Researcher: The target is universal stress protein YxiE, from Alphaproteobacteria.

Target sequence: MADQPLYIIGVDGSACSKRAVEFCARHAQQTGAKLLLATIVHWSGFAPLSVEEAMRRPIDKQQEERVARETVLEPLVKLANDLGVEPVETYYSWGHPAHSLAHLAKERKAEMIFVGRRGHSALSDLLLGSVANSLAHISDVPVVLVP

Starting binder: PREIRIEEIGGRKYLIVYEEVAKSLPAEEFRRIVEEALKELEKLRVILYYTPPGAKEPEPVEIVFPKPRDVLSFLMEFFGL

A model of the two together, with the target as the first chain:
């Protein structure tokens, strides 16, 4: 088996994520790289308020993953395939997005990380998303910030 | 006219590269220009202007390299030089 370069793309379903996948796929066509699309759900406001809520968390997590795969990951895999890139791996995890992406890149020996410059919650083109800014500081590999 | 240069934007220095300029240069001259720019910083931020299919104007992409040495290899690969 040939060792292909691996590119990781952090996605959240925003327009910036779509453009990040498009940019990454075009570069991968030139380099022969494979793609890994990663969605990381941030924990920060997720705490159980009761024993009943805590007991339901495993079920809620499975549903959240299914929705993310169907609404974010699968459409973006199709986009990359339409641009001629296969195979496309997907990854879903809970955690701190920037740390999780940097760790995944190290673990998988990815050559580059691509993210949208802004995420879903960004209010201005002038603001660098918190994930993008943090990732640029901690990553051991190049980080592409797609506007 | 457009050129390869270093600009300061929002307190950060960027190497500005337009696709059309990069592709108009001999590969050795492009390499020399990038290598000179890299001597100014250990970590370099690049704004790459390229024209995607269907676009009328070049669009910017920001790339942050953890090590300056990766800049040249990426740009040479991206532009097919």

Modeller: All structures and binding outcomes here are computed, with no measurements behind them.

Researcher: What would you anticipate from Glu42→Gly, in a binder loop?

Modeller: Essentially no change in predicted binding. Neither residue keeps steady contact with the target, so we stay with the starting design.

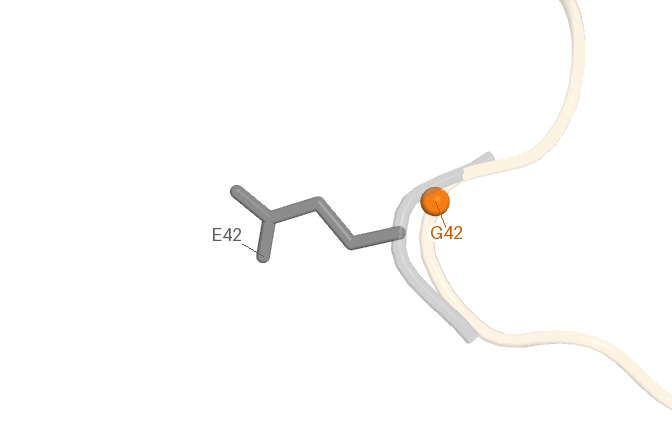
Glu42→Gly, with the old side chain gray and the new orange; target residues, blue in close-ups, are too distant to appear. In every panel, a dashed line is a polar contact in that particular model; the text follows the consensus of the predictions, so the two can differ.

Researcher: Would you expect Tyr50→Leu in strand 3, with Glu77→Thr in helix 3, to help the binder engage?

Modeller: No, modelled engagement seems unaffected, so neither stays. Leucine rests against the target's Phe23 as tyrosine did, while threonine loses a faint contact with its Thr31.

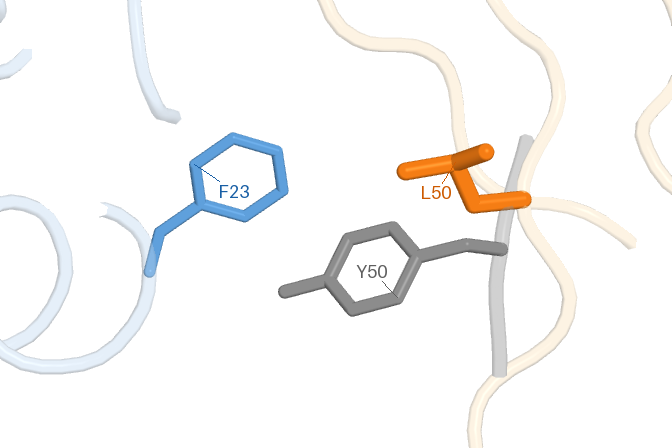
Tyr50→Leu beside the target's Phe23.

Researcher: Will the target be bound less tightly after Tyr50→Phe plus Glu62→Phe in strand 4?

Modeller: No, about equally tightly by prediction, and neither is kept. Phe50 still meets the target's Phe23. Phe62 trades a salt bridge to the target's Arg117 for packing against it, retaining the packing and backbone hydrogen bond with its Leu145.

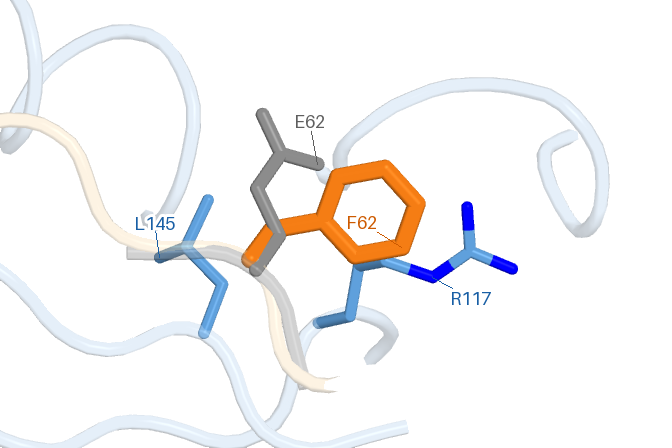
Glu62→Phe with the target's Arg117 and Leu145.

Researcher: Could Glu62→Phe with Phe78→Ile, in helix 3, cost some grip?

Modeller: No, the computed grip holds, and the starting design stands. Phe62 keeps the target's Leu145 but loses Arg117, while Ile78 keeps its His27 but loses Phe23. The salt bridge looks dispensable.

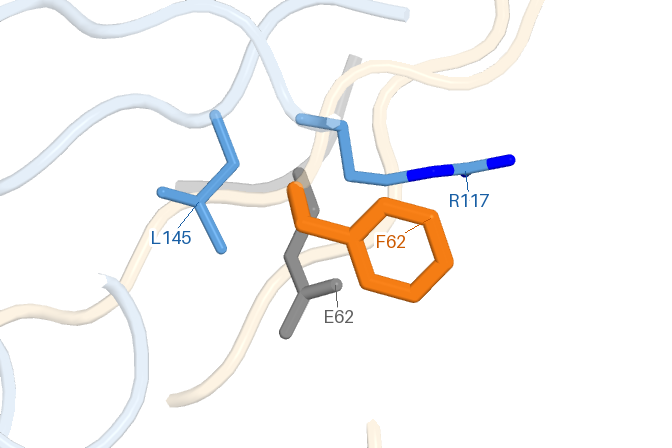
Glu62→Phe near the target's Arg117 and Leu145.

Researcher: What do you anticipate from Phe65→Leu, in the loop after strand 4?

Modeller: A predicted decline, so we drop it. Phenylalanine lies against the target's Pro142, whereas the leucine variant cannot be placed reliably. A flat aromatic face may suit that proline ring better.

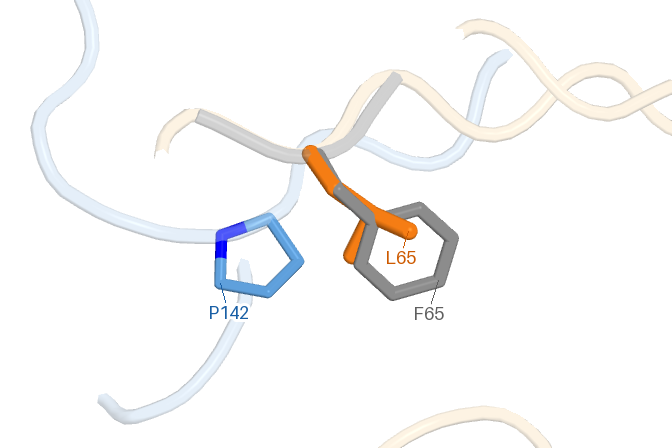
Phe65→Leu beside the target's Pro142.

Researcher: Should Phe65→Pro help engagement?

Modeller: No, it should hinder it greatly, by prediction, and is discarded. Again the binding arrangement is uncertain. Proline removes the aromatic ring that met the target's Pro142 and may also constrain the loop awkwardly.

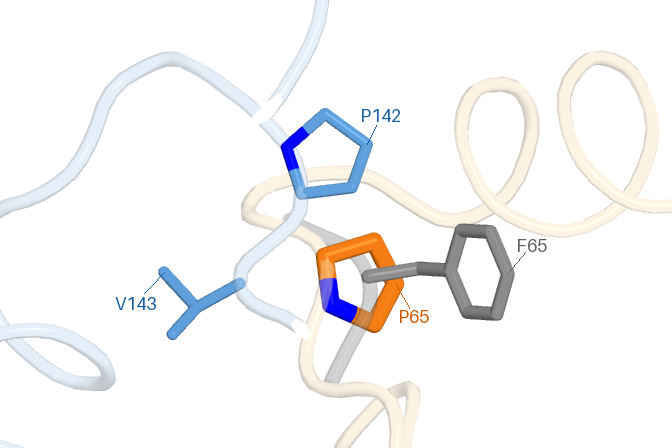
Phe65→Pro with the target's Pro142 and Val143.

Researcher: Will binding be less tight after Tyr50→Ile and, in strand 4, Val64→Met?

Modeller: No, it is modelled as about equally tight, so neither stays. Ile50 loses the target's Phe23. Met64 keeps valine's contact with the target's Ala136 and backbone bond to Val143, and adds packing against Ala132, Val143 and Leu145. The binder's Ile9 also reaches the target's Leu126. Gains and losses may cancel.

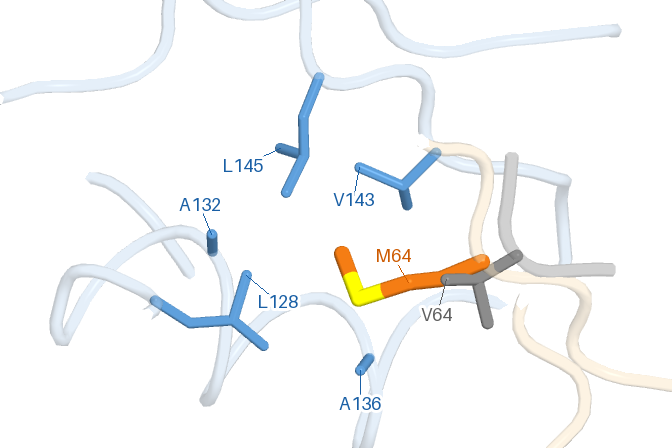
Val64→Met among the target's Leu128, Ala132, Ala136, Val143 and Leu145.

Researcher: Could Ala37→Lys in helix 2, with Val64→Asn, loosen the grip?

Modeller: No, the predicted grip is much as before, and we keep neither. Position 37 has no steady target contact either way. Asparagine, though polar, preserves valine's Ala136 contact and the Val143 bond, which uses only backbone atoms.

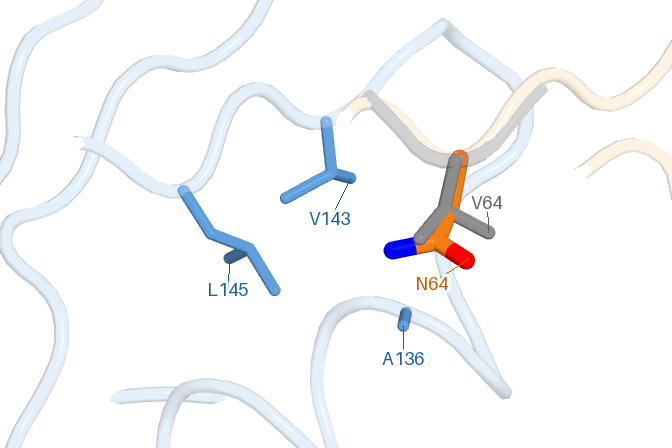
Val64→Asn with the target's Ala136, Val143 and Leu145.

Researcher: What outcome would you anticipate for Ile63→Lys, in strand 4?

Modeller: A steep predicted decline, so isoleucine stays. It nestles against the target's Val144, while the lysine variant has no dependable placement. Burying a charge on this hydrophobic surface is probably costly.

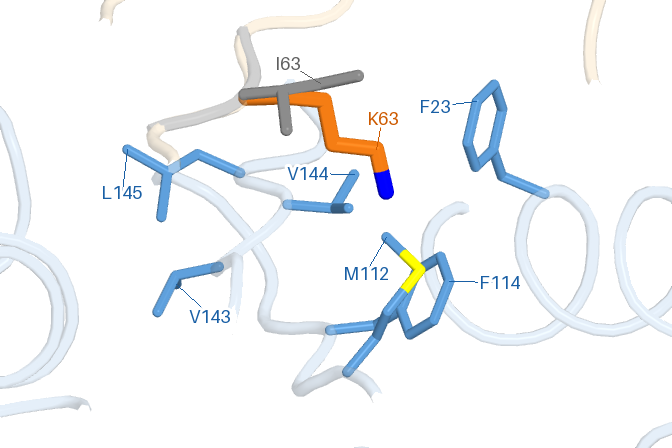
Ile63→Lys laid onto the earlier pose, near the target's Phe23, Met112, Phe114 and Val144.

Researcher: Would Tyr50→Phe together with Ile63→Lys help the binder engage?

Modeller: No, modelled engagement is far poorer, and the pair is dropped. With the placement uncertain, the former contacts with the target's Phe23 and Val144 cannot be confirmed. Lysine is the likely cause, since it does similar harm alone.

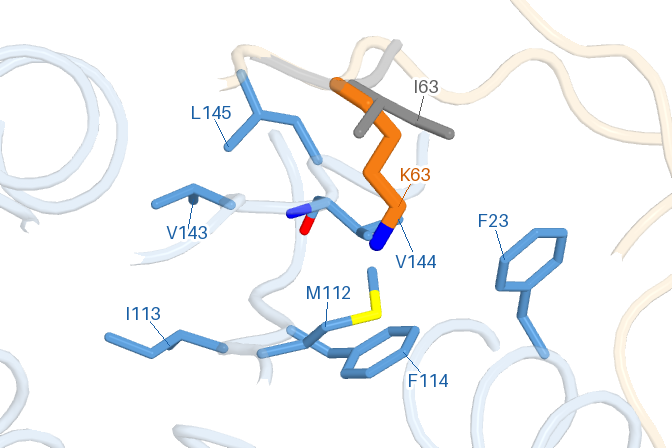
Ile63→Lys overlaid on the earlier pose, near the target's Phe23, Met112, Phe114 and Val144.

Researcher: Will the target be held less tightly after Val64→Tyr?

Modeller: No, far more tightly in the prediction, making this the best design so far. Tyrosine retains the target's Ala136 and the Val143 backbone bond, and extends to Leu145. Methionine reached Leu145 too, so the benefit may come from how a broad, rigid ring covers this patch.

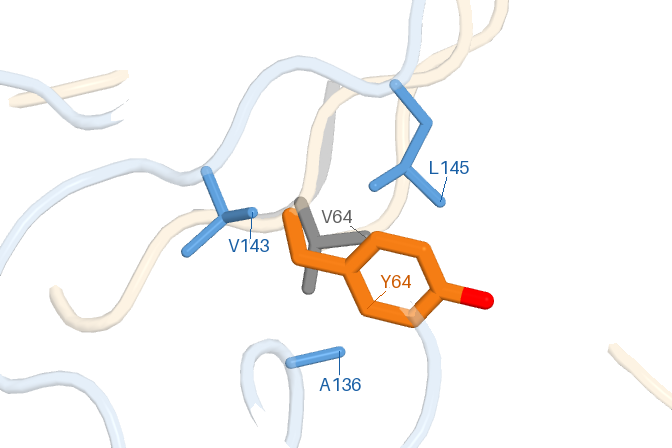
Val64→Tyr with the target's Ala136, Val143 and Leu145.

Researcher: Building on that, could Phe65→Val cost some grip?

Modeller: Yes, the computed grip loosens, so phenylalanine remains. The shorter valine only grazes the target's Pro142, which again suggests a need for the ring.

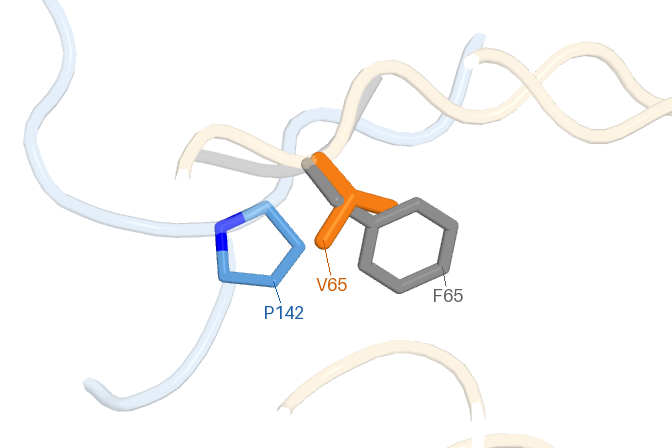
Phe65→Val beside the target's Pro142.

Researcher: What would you anticipate from Tyr50→His with Tyr64→Arg?

Modeller: A decline in predicted binding, so both are dropped. His50 still meets the target's Phe23. Arg64 retains tyrosine's contacts but brings positive charge near the target's Arg117. Repulsion or the lost ring could be responsible, though this step cannot separate the two swaps.

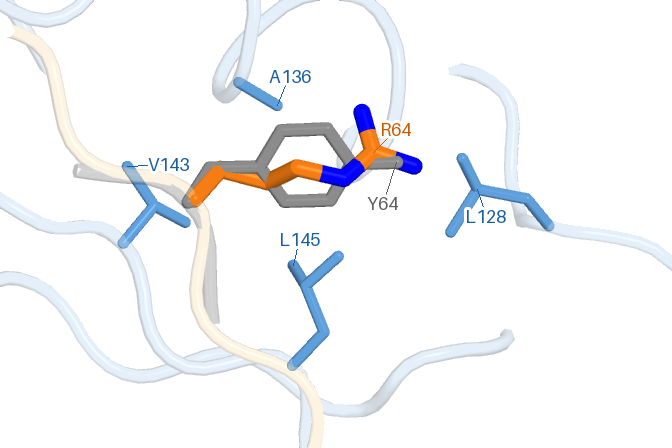
Tyr64→Arg with the target's Leu128, Ala136, Val143 and Leu145.

Researcher: Would you expect Tyr64→Leu to help?

Modeller: No, it is predicted to hinder engagement, and tyrosine stays. Leucine keeps the target's Ala136 and the Val143 bond but loses Leu145. Being hydrophobic seems insufficient here.

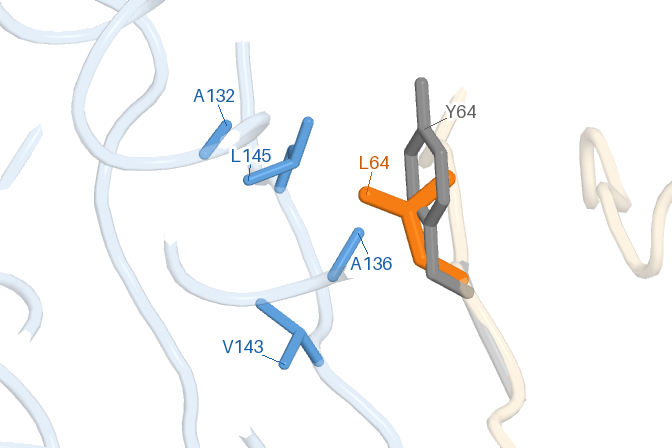
Tyr64→Leu with the target's Ala132, Ala136, Val143 and Leu145.

Researcher: Will binding be less tight after Phe74→Ser, in helix 3?

Modeller: Yes, less tight as modelled, so we reject it. Phenylalanine presses against the target's His27 and Met112, whereas serine merely brushes Met112 and Pro142, probably leaving a gap. The binder's Phe78 now meets Met112, but its Glu77 comes near the target's similarly charged Glu111.

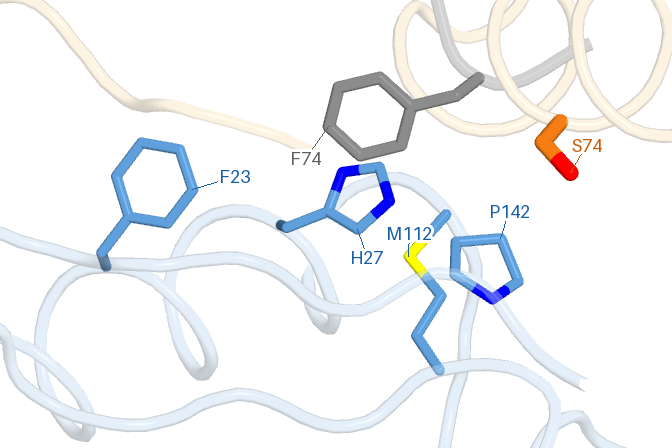
Phe74→Ser with the target's Phe23, His27, Met112 and Pro142.

Researcher: Could Ala27→Gly in helix 2, with Glu62→Ile, cost the binder grip?

Modeller: No, the predicted grip tightens, and both join Tyr64 in the best design so far. Binder position 27 has no steady target contact either way. Ile62 replaces the salt bridge with packing against the target's Arg117 and keeps both Leu145 interactions. The binder's Pro60 gains a backbone hydrogen bond to Arg117. Isoleucine's branched side chain suits strands, which may help, but neither swap is tested alone.

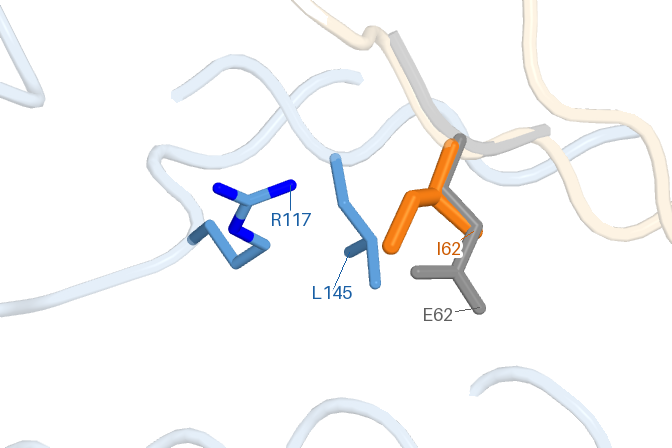
Glu62→Ile with the target's Arg117 and Leu145.

Researcher: What do you anticipate from Arg69→Lys and Glu77→Asn, both in helix 3?

Modeller: Essentially no predicted change, so neither is kept. Position 69 lacks steady target contact with either residue. Glu77 leans on the target's Thr31, while asparagine only skims His27, Gln30 and Thr31.

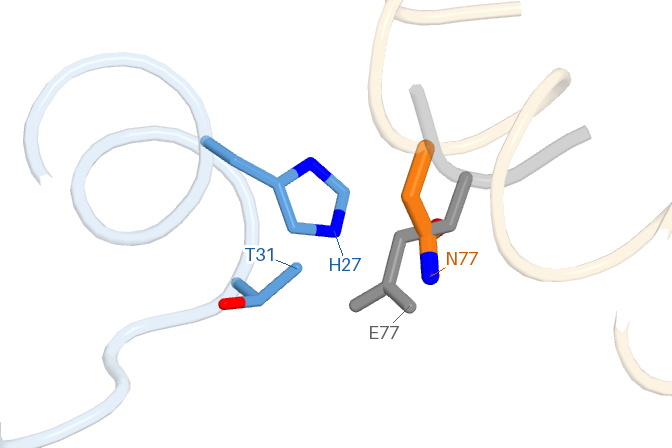
Glu77→Asn near the target's His27 and Thr31.

Researcher: Which design comes out best overall?

Modeller: The one carrying Ala27→Gly, Glu62→Ile and Val64→Tyr. It is predicted to bind far better than the start, with a confidently modelled interface.

Its sequence: PREIRIEEIGGRKYLIVYEEVAKSLPGEEFRRIVEEALKELEKLRVILYYTPPGAKEPEPVIIYFPKPRDVLSFLMEFFGL

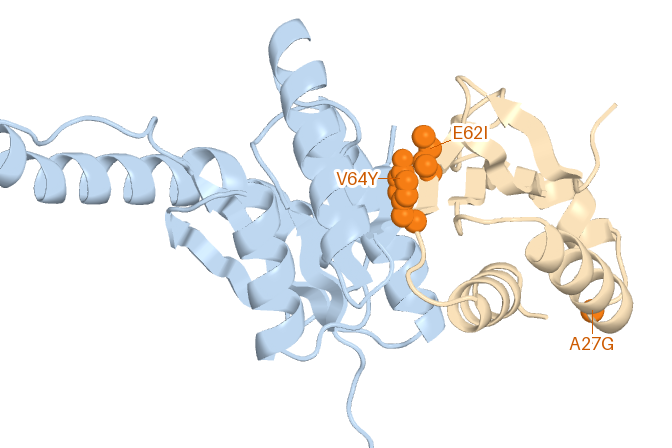
The whole complex, target pale blue and binder pale orange, with changed side chains as orange spheres.

Researcher: What does this target want from a binder?

Modeller: The predictions favor a binder strand paired with the target's, through backbone bonds from positions 62 and 64 to Leu145 and Val143. Along it, they favor hydrophobic Ile63 against Val144 and aromatic Tyr64 over Ala136 and Leu145. Ile62 fits beside Arg117 without a salt bridge, though its gain comes paired with Gly27. Beyond the strand, they favor aromatic rings at 65, against Pro142, and at 74, against His27 and Met112.

Binder positions 50, 77 and 78 appear more tolerant, judging from paired swaps. The predictions argue against lysine at 63, smaller nonaromatic residues at 65 or 74, and giving up tyrosine at 64 for leucine or, less certainly, arginine.